The starting design is an antibody Fv, a heavy and a light variable domain, directed at an aminoglycoside phosphotransferase domain-containing protein from a Dehalococcoidia bacterium.

The target sequence, which may be one domain of that protein: MGINEHPRTKRLANLMGRYPVSWLRIDRGYIPAEWWVVRFDDGSSAFAKIGTTLDTSEWLRFKHRMYSQTTASWLPKLLGWDDDGDTPILALEDLSGAHWPPPWGRHHI

The starting design: VH: QVQLVQSGSELKKPGASVKVSCKASGYTFIERSIHWVRQAPGQGLEWMGWIASYSGYTTYADDFKGRFVFSLDTSVSTAYLQISSLKAEDTAVYYCARLDKDLKEFVYWGQGTLVTVSS VL: DIVMTQSPLSLPVTPGEPASISCKSSQSRLRYKNANRHVAWYLQKPGQSPQLLIYWVTDRASGVPDRFSGSGSGTDFTLKISRVEAEDVGVYYCKQYFGTYAFGQGTKLEIK

Folding the sequences together gives this model.
Amino acid sequence: MGINEHPRTKRLANLMGRYPVSWLRIDRGYIPAEWWVVRFDDGSSAFAKIGTTLDTSEWLRFKHRMYSQTTASWLPKLLGWDDDGDTPILALEDLSGAHWPPPWGRHHI
Amino acid sequence: QVQLVQSGSELKKPGASVKVSCKASGYTFIERSIHWVRQAPGQGLEWMGWIASYSGYTTYADDFKGRFVFSLDTSVSTAYLQISSLKAEDTAVYYCARLDKDLKEFVYWGQGTLVTVSS
Amino acid sequence: DIVMTQSPLSLPVTPGEPASISCKSSQSRLRYKNANRHVAWYLQKPGQSPQLLIYWVTDRASGVPDRFSGSGSGTDFTLKISRVEAEDVGVYYCKQYFGTYAFGQGTKLEIK
């Protein structure tokens, strides 16, 4: 889907080697970074966490360090990290299909 | 308009240290990272890494982990590259550069600082 | 880390003639043709800092004449100049971002 619905589609496609075809925003709670469930053209999915402020970018850098140093089977796997020095993107294994049904039509209310 | 203005050329002996400055203007300094790029005489461009202007968080390319240290003085909107234990092969022009927010490419470059290391 | 390999490294051109510069990425094993697209071309004119010409493989930066065009997919990328002018003299670098930034070795374009 090359309609540019999400400004990070090209960046995430480059990082993952797979093209994002849908972006579902996760707005639960007061999380300052953007969280997205992203589906790709090959049927796979990921959680994408995006730093949108100076503070949330630093928080993501610390979180990335945690995932890169931890191999516990109960944590989402680190799928990708894109940090250009400005706005980092953290891509993690999508576990939503294992623990919750997808919202019918929308993931946010 | 974004400008990056670097300190003047340096002539050093092996074993000394050098500190190159990069003063930024035309934007909010802490919002964008500063990248450093080396170009040895007659050679190509080498990306060295970046420093986050907000926090001082750094990323170094593998070949530049060690004697190369990025730092900041946010009160004067300035980034620094310090090179310790200088070697002859450190002779190069050193650029600071910044990504354009939208293009995510190096649109803004300092004028370069020649560091010459000779005995 | 990614290595970008340019060819040729030296490119003497008669004014008015076309020029073509190739760049190959070591970032292989692409499953999707639009992967590997954070690739750019820079020109460093004599005595100057580098300047952006092309980004995202094909897009011209502001003020870049349309005689410059970029193309490529997978691991192979090309910069073409349809009609070389004297002001085009300098060193051309490809560059890829994939977690880190990798510049090619440079191609020195000269007027013969």
């Amino acid at each position: 889907m090359g309609i540019n619905e999400h400004p990070r589609t090209k960046r995430l496609a480059n990082l993952m080697g797979r093209y994002p075809v849908s972006w579902l925003r996760i707005d639960r709670g007061y999380i300052p970074a953007e969280w997205w469930v992203v589906r790709f053209d090959d049927g796979s999915s990921a959680f994408a966490k995006i730093g949108t402020t100076l503070d949330t970018s630093e928080w993501l850098r610390f979180k990335h360090r945690m995932y890169s140093q931890t191999t516990a089977s109960w944590l989402p796997k680190l799928l990708g990290w894109d940090d250009d020095g400005d706005t980092p993107i953290l891509a993690l294994e999508d576990l939503s299909g294992a623990h919750w049904p997808p919202p019918w039509g929308r993931h946010h209310i | 308009q974004v400008q990056l203005v670097q300190s003047g050329s340096e002539l050093k002996k092996p074993g000394a240290s050098v500190k190159v400055s990069c003063k930024a203007s035309g934007y909010t300094f802490i919002e964008r990272s500063i990248h450093w790029v080396r170009q040895a005489p007659g050679q190509g461009l080498e990306w060295m890494g970046w420093i986050a202007s907000y926090s001082g968080y750094t990323t170094y390319a593998d070949d530049f982990k060690g004697r190369f240290v990025f730092s900041l003085d946010t009160s004067v909107s300035t980034a620094y590259l310090q090179i310790s234990s200088l070697k002859a092969e450190d002779t190069a022009v050193y650029y600071c550069a910044r990504l354009d927010k939208d293009l995510k490419e190096f649109v803004y470059w300092g004028q370069g600082t020649l560091v010459t290391v000779s005995s | 880390d990614i290595v970008m390999t340019q060819s040729p490294l030296s490119l003497p051109v008669t004014p008015g003639e076309p020029a073509s510069i190739s760049c190959k990425s070591s970032q292989s094993r692409l499953r999707y043709k639009n992967a590997n697209r954070h690739v750019a071309w820079y020109l460093q004119k004599p005595g100057q800092s580098p300047q952006l010409l092309i980004y995202w493989v094909t897009d011209r930066a502001s003020g870049v004449p349309d005689r410059f065009s970029g193309s490529g997919s997978g691991t192979d990328f090309t910069l073409k100049i349809s009609r070389v002018e004297a002001e085009d003299v300098g060193v051309y670098y490809c560059k890829q971002y994939f977690g880190t930034y990798a510049f090619g070795q440079g191609t020195k374009l000269e007027i013969k």

All structures and binding effects described here are computed predictions, not laboratory measurements. Binder residues carry H: or L: for the heavy or light chain, and target residues have no prefix. Numbering runs sequentially along each chain, not by an antibody scheme.

The Fv sits across an acidic target loop, Asp83 to Thr87, and the helices beside it. H:Ser33, H:His35, H:Trp50, H:Leu99 and L:Tyr97 surround the loop, and H:Lys104 forms a salt bridge with Asp84. H:Ile30, H:Tyr54, H:Ser55 and H:Tyr57 meet the helical stretch from Leu54 to Arg61, while the light chain covers Lys10 to Arg18. Each trial alters the current lead, the best design so far, which at first is this one.

## Trial 1: H:Y57F/H:L99I

The binder with H:Y57F/H:L99I is predicted to bind far less avidly than the current lead. H:Phe57 lacks the tyrosine hydroxyl but still lies against Arg61 and also reaches Arg65. H:Ile99 only grazes Asp84, where leucine sat snugly, and H:Lys104 loses its hydrogen bond to Thr87. Isoleucine branches nearer the backbone and may fit the loop poorly, though either change could be responsible. Both are dropped.

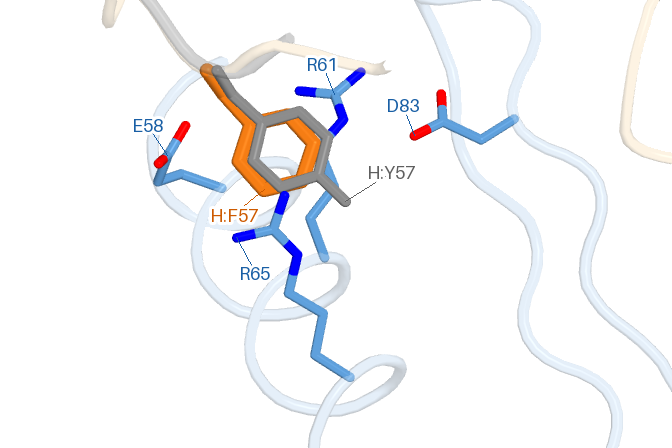
H:Y57F beside Glu58, Arg61, Arg65 and Asp83, with the old side chain gray, the new one orange and target residues blue. Here and below, any dashes link polar atoms that lie close in one sampled model; the description keeps to bonds found in a majority of the models.

## Trial 2: H:W50Y/H:S55F/L:R31S

With H:W50Y/H:S55F/L:R31S, predicted engagement of the target wanes, so the lead stands. H:Tyr50 trades the tryptophan's close packing against Asp83 for hydrogen bonds to it. H:Phe55 touches Glu58 but cannot replace serine's hydrogen bond, and neighboring H:Tyr54 no longer rests against Asp55 and Glu58. Neither L:Arg31 nor its replacement makes steady contact, which suggests that the cost lies in the heavy chain.

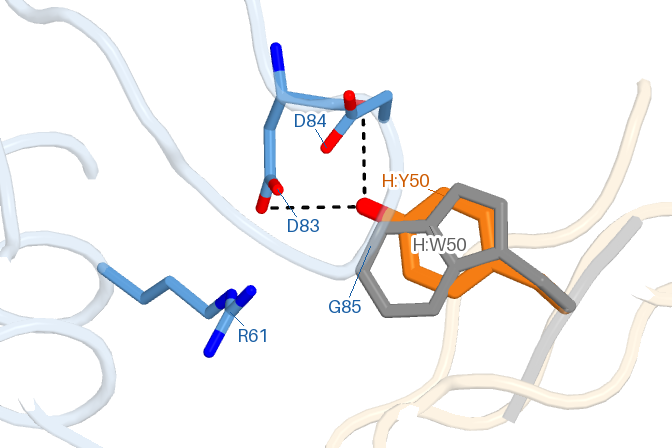
H:W50Y with Arg61, Asp83, Asp84 and Gly85.

## Trial 3: H:I30S/H:L99Y

Carrying H:I30S/H:L99Y, the modelled complex appears much less stable than the current lead. Small, polar H:Ser30 gives up most of a hydrophobic contact with Leu54. H:Tyr99 adds a hydrogen bond to Asp84, and H:Lys104 gains a salt bridge with Asp86, but the bonds from H:Ser33 to Asp86 and from H:Lys104 to Thr87 disappear. The larger ring may disturb how the loop is seated. Neither change is kept.

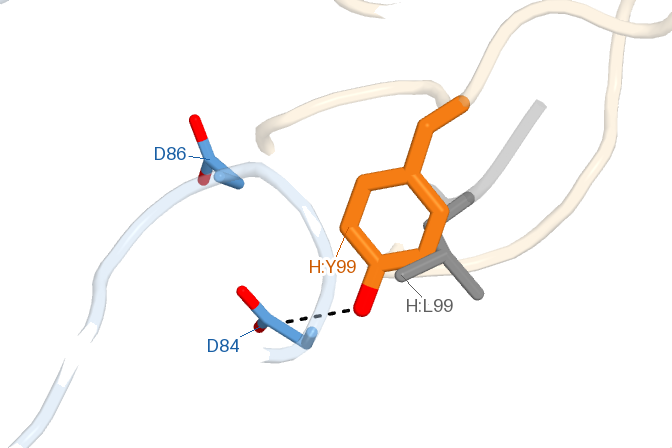
H:L99Y beside Asp84 and Asp86.

## Trial 4: H:H35Y/H:S55K/L:F98T

Predicted binding strength for H:H35Y/H:S55K/L:F98T is lower than for the current lead, which stays. H:Tyr35 preserves histidine's hydrogen bond to the Asp84 backbone. H:Lys55 loses serine's bond to Glu58 and hardly meets that acid, despite its opposite charge. Short L:Thr98 leaves Leu15 without finding another partner. New salt bridges from H:Arg32 and H:Lys104 to Asp86 apparently fail to compensate.

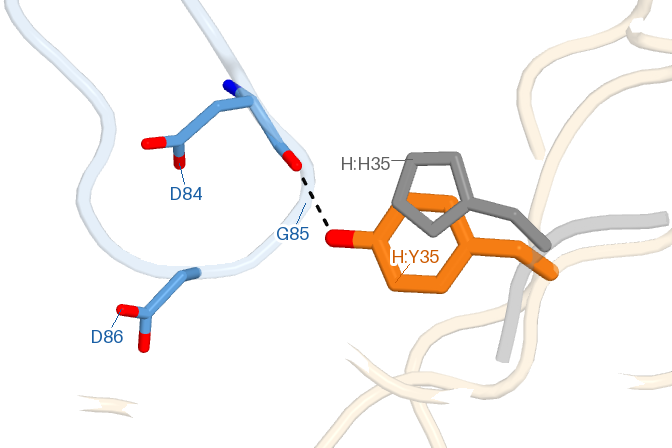
H:H35Y beside Asp84, Gly85 and Asp86.

## Trial 5: H:Y54G/H:K104H/L:Y32W

The binder with H:Y54G/H:K104H/L:Y32W is expected to bind about as avidly as the current lead, and is not adopted. H:Gly54 surrenders nearly all of tyrosine's contact with Leu54, Asp55 and Glu58, while L:Trp32 keeps Gly17 but loses Arg18. H:His104 replaces the Asp84 salt bridge with a hydrogen bond and settles against Arg11, where lysine brought like charges together. Relief of that repulsion may offset the losses, or the lost contacts may matter little.

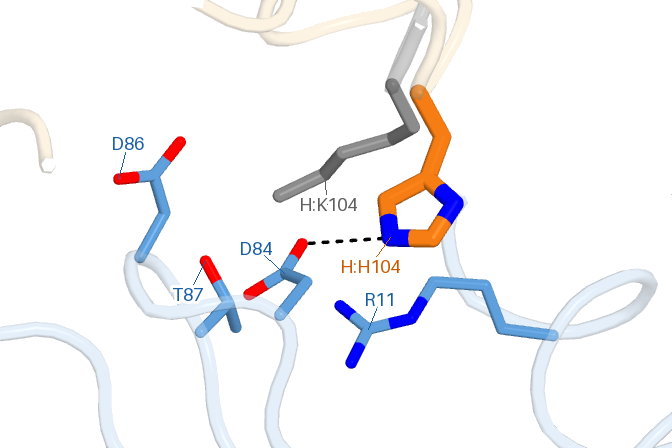
H:K104H among Arg11, Asp84, Asp86 and Thr87.

## Trial 6: H:I30M/H:L99K

With H:I30M/H:L99K, computed engagement weakens, and the lead is unchanged. H:Met30 only brushes Leu54. H:Lys99 exchanges leucine's packing against Asp84 for a hydrogen bond to its backbone and a salt bridge with Asp86. Lysine suits an acidic loop in principle, but H:Ser33 and H:His35 lose their bonds to those same residues, so the new interactions may simply displace old ones.

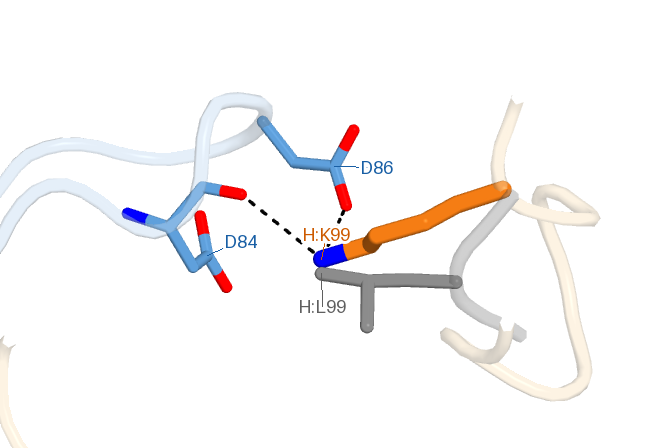
H:L99K beside Asp84 and Asp86.

## Trial 7: H:W50I

Carrying H:W50I, the complex is predicted to be far less stable than the current lead, and the change is discarded. The binder cannot be placed reliably, so its new contacts are unknown. Tryptophan's broad, flat ring covers Asp83, Asp84 and Gly85, and glycine lets such a ring approach the backbone closely. Smaller, branched isoleucine probably cannot supply that surface. Because the change comes alone, the loss belongs to this position.

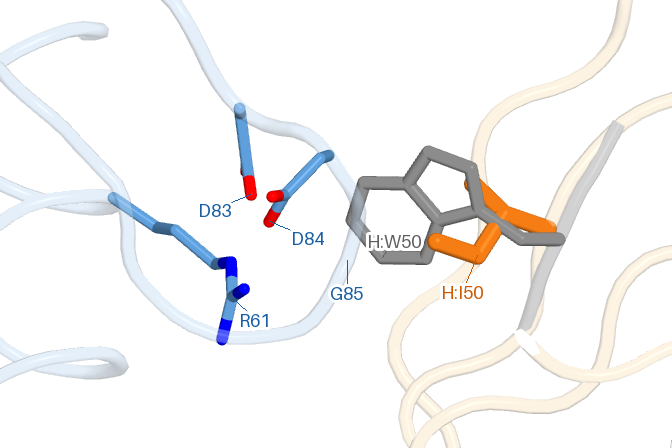
H:W50I laid onto the earlier design's pose, with Arg61, Asp83, Asp84 and Gly85.

## Trial 8: H:S33Q/H:Y57E/L:W56D

Computed binding strength for H:S33Q/H:Y57E/L:W56D is far below that of the current lead, and the variant is set aside. No dependable arrangement emerges, leaving only the old contacts to reason from. H:Gln33 may be too large beside Gly85. The acids replace rings that lay against Arg61 (H:Tyr57) and against Lys10 and Asn14 (L:Trp56), and their complementary charge does not rescue this combination.

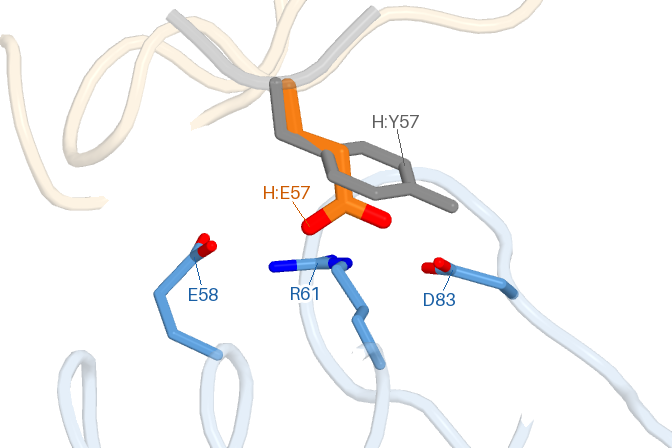
H:Y57E laid onto the earlier design's pose, with Glu58, Arg61 and Asp83.

## Trial 9: L:F98Q

The binder with L:F98Q is predicted to bind more avidly than the current lead, and takes its place. Phenylalanine made a hydrophobic contact with Leu15, whereas L:Gln98 lies against Asn14 and hydrogen-bonds to its backbone, with no contacts lost elsewhere. Glutamine seems to combine a polar tip with enough reach, which the shorter threonine of trial 4 may have lacked.

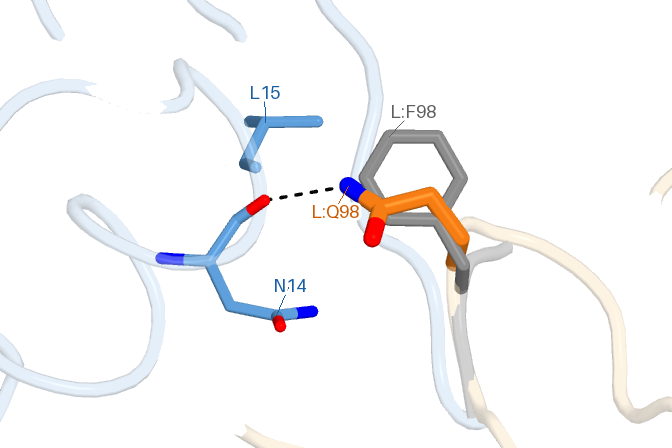
L:F98Q beside Asn14 and Leu15.

## Trial 10: H:S33K/H:Y57D/L:Y32L

With H:S33K/H:Y57D/L:Y32L, predicted engagement falls sharply, so the L:F98Q lead remains. The binder's position becomes uncertain. In the lead, H:Ser33 sits against Gly85, H:Tyr57 against Arg61 and Arg65, and L:Tyr32 against Gly17 and Arg18. As in trial 8, a long residue replaces H:Ser33 and an acid replaces H:Tyr57, making both suspect without separating them.

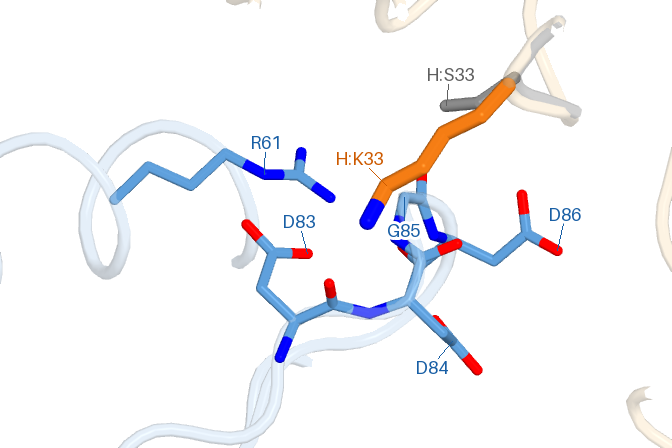
H:S33K laid onto the earlier design's pose, with Arg61 and Asp83 through Asp86.

## Trial 11: H:S55N

Carrying H:S55N, the modelled complex appears less stable than the current lead, so serine stays. H:Asn55 touches and hydrogen-bonds to Glu58 just as serine does, and the only visible loss is the packing of H:Tyr54 against Asp55. The contacts explain little here, although the results with phenylalanine and lysine also fit a preference for a small residue.

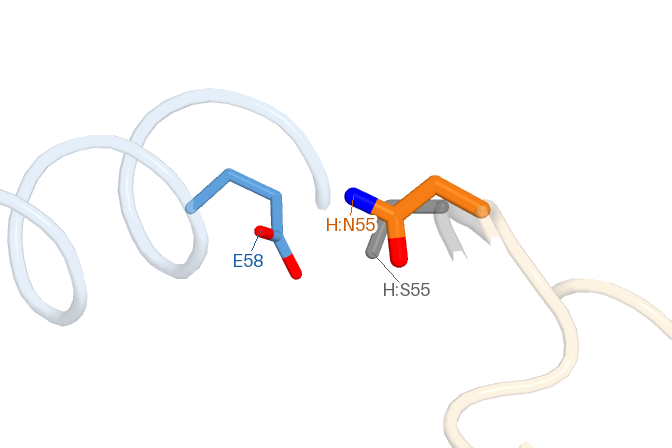
H:S55N beside Glu58.

## Trial 12: H:H35Y/H:W50R/L:Y32R

Predicted binding strength for H:H35Y/H:W50R/L:Y32R is much lower than for the current lead, and nothing carries forward. The variant has no trustworthy placement. It alters the histidine bonded to Asp84, the tyrosine beside Arg18, and the tryptophan spanning Arg61 and the acidic loop. Given trial 7, losing H:Trp50 is a plausible cause, and each new arginine could also be repelled by one on the target.

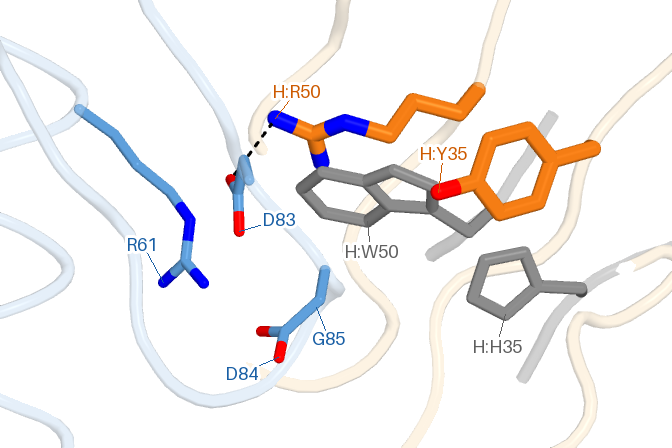
H:W50R and H:H35Y with Arg61, Asp83, Asp84 and Gly85.

## Trial 13: H:R32K/H:Y54D/L:G99L

The binder with H:R32K/H:Y54D/L:G99L is expected to bind far less avidly than the current lead, and is dropped. Where it would sit is unresolved. In the lead, H:Arg32 only skims Asp86 and L:Gly99 has no lasting contact. Trial 5 tolerated removal of the H:Tyr54 ring, so likelier explanations are a new negative charge near Asp55 and Glu58, or leucine straining a loop built around glycine.

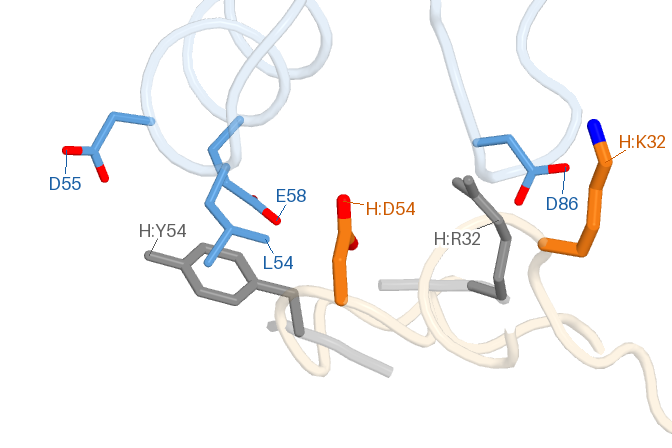
H:Y54D and H:R32K with Leu54, Asp55, Glu58 and Asp86.

## Trial 14: H:W50Y/L:G99N

With H:W50Y/L:G99N, modelled engagement wanes greatly, and the lead holds. H:Tyr50 hydrogen-bonds to Asp83 and still meets Gly85, but lacks tryptophan's packing against Arg61, Asp83 and Asp84. L:Asn99 makes only glancing contact with Leu15, Trp81 and Asp82, while L:Tyr97 comes away from Asp84. As in trial 2, a hydrogen bond seems a poor exchange for ring area, though losing the glycine may contribute.

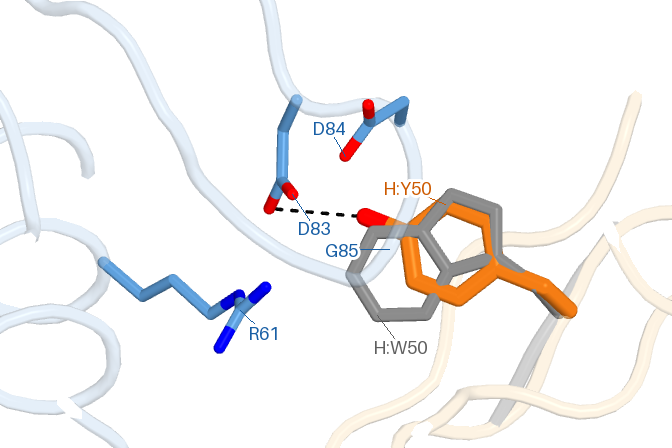
H:W50Y beside Arg61 and Asp83 through Gly85.

## Trial 15: H:S33A/L:A35V

Carrying H:S33A/L:A35V, the complex is predicted to be more stable than the current lead, so both changes join L:F98Q. H:Ala33 loses serine's hydrogen bond to Gly85 but stays against it and retains the backbone bond to Asp86. L:Val35 reaches Arg18, where alanine merely grazed Gly17. Nearby, L:Trp56 gains contact with Arg11 and L:Asp59 forms a salt bridge with Lys10, although L:Arg37 loses its bond to Asn14 and L:Tyr97 its contact with Asp84. Broader light-chain coverage may explain the gain, but neither change is tested alone.

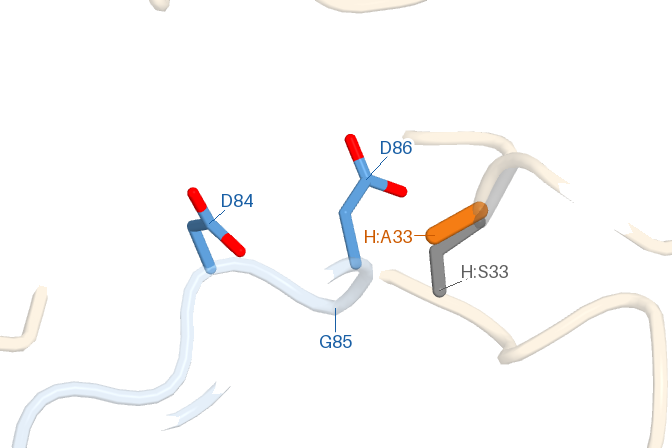
H:S33A beside Asp84, Gly85 and Asp86.

## Trial 16: H:R32I/L:R37H

Computed binding strength for H:R32I/L:R37H is lower than for the current lead, and both arginines stay. H:Ile32 presses against Asp86, which arginine hardly reached, and the backbone bond of H:Ala33 shifts from Asp86 to Gly85. L:His37 keeps a faint contact with Asn14 and loses one with Gly17. A nonpolar group against a carboxylate may be costly, even with H:Lys104 now pairing with Asp86.

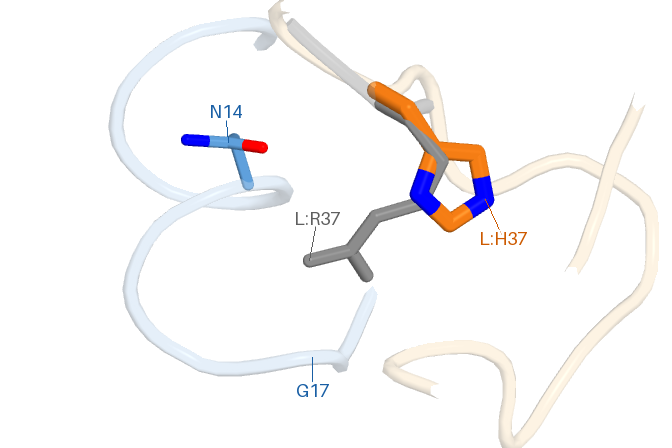
L:R37H beside Asn14 and Gly17.

## Trial 17: L:K33R/L:N36P/L:H38S

The binder with L:K33R/L:N36P/L:H38S is predicted to bind more avidly than the current lead, and all three changes are kept. L:Pro36 nestles against Lys10, Ala13 and Tyr19, whereas asparagine only brushed Lys10 and Asn14. L:Ser38 retains the bond to Asn14, which uses the binder's backbone, and L:Arg33, like lysine, has no steady partner. Proline's nonpolar ring and restricted backbone offer a plausible explanation, though its effect is not isolated.

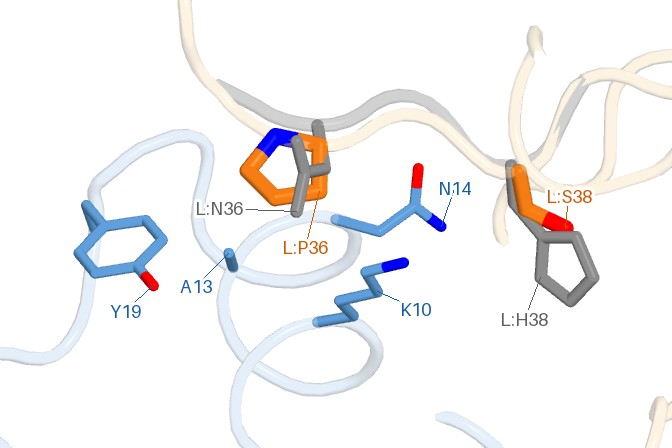
L:N36P and L:H38S with Lys10, Ala13, Asn14 and Tyr19.

## The final design and what the target favors

The best design overall: VH: QVQLVQSGSELKKPGASVKVSCKASGYTFIERAIHWVRQAPGQGLEWMGWIASYSGYTTYADDFKGRFVFSLDTSVSTAYLQISSLKAEDTAVYYCARLDKDLKEFVYWGQGTLVTVSS VL: DIVMTQSPLSLPVTPGEPASISCKSSQSRLRYRNVPRSVAWYLQKPGQSPQLLIYWVTDRASGVPDRFSGSGSGTDFTLKISRVEAEDVGVYYCKQYQGTYAFGQGTKLEIK

It carries H:S33A/L:K33R/L:A35V/L:N36P/L:H38S/L:F98Q and is predicted to bind far better than the start. In its confidently modelled interface, L:Arg31 also forms a salt bridge with Asp42, despite lying near Arg18, and L:Tyr32 hydrogen-bonds to the same acid.

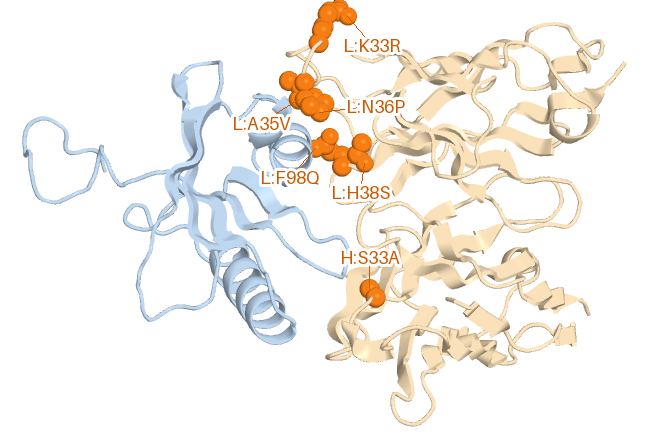
The whole final complex, with the target pale blue, the binder pale orange and side chains that differ from the start as orange spheres.

At the acidic loop, the predictions favor close fit over added positive charge. The clearest preference is for the broad ring of H:Trp50. Around it, the best designs keep a small residue such as H:Ala33, the shape of H:Leu99, and hydrogen bonds from H:His35 and L:Tyr97. Along the adjacent helix they keep hydrophobic H:Ile30 at Leu54, small, polar H:Ser55 at Glu58 and aromatic H:Tyr57 at Arg61. H:Tyr54 and H:Lys104 appear replaceable in at least one combination.

Between Lys10 and Tyr19, the predictions favor fuller light-chain contact: polar L:Gln98 reaching the Asn14 backbone, and compact, nonpolar L:Val35 and L:Pro36 alongside the ring of L:Trp56.

They argue against replacing H:Trp50 or H:Leu99, enlarging H:Ala33, H:Ser55 or L:Gly99, and exchanging interface aromatics for acids. Only the preferences for H:Trp50, H:Ser55 and L:Gln98 rest on single changes, so the others are more tentative.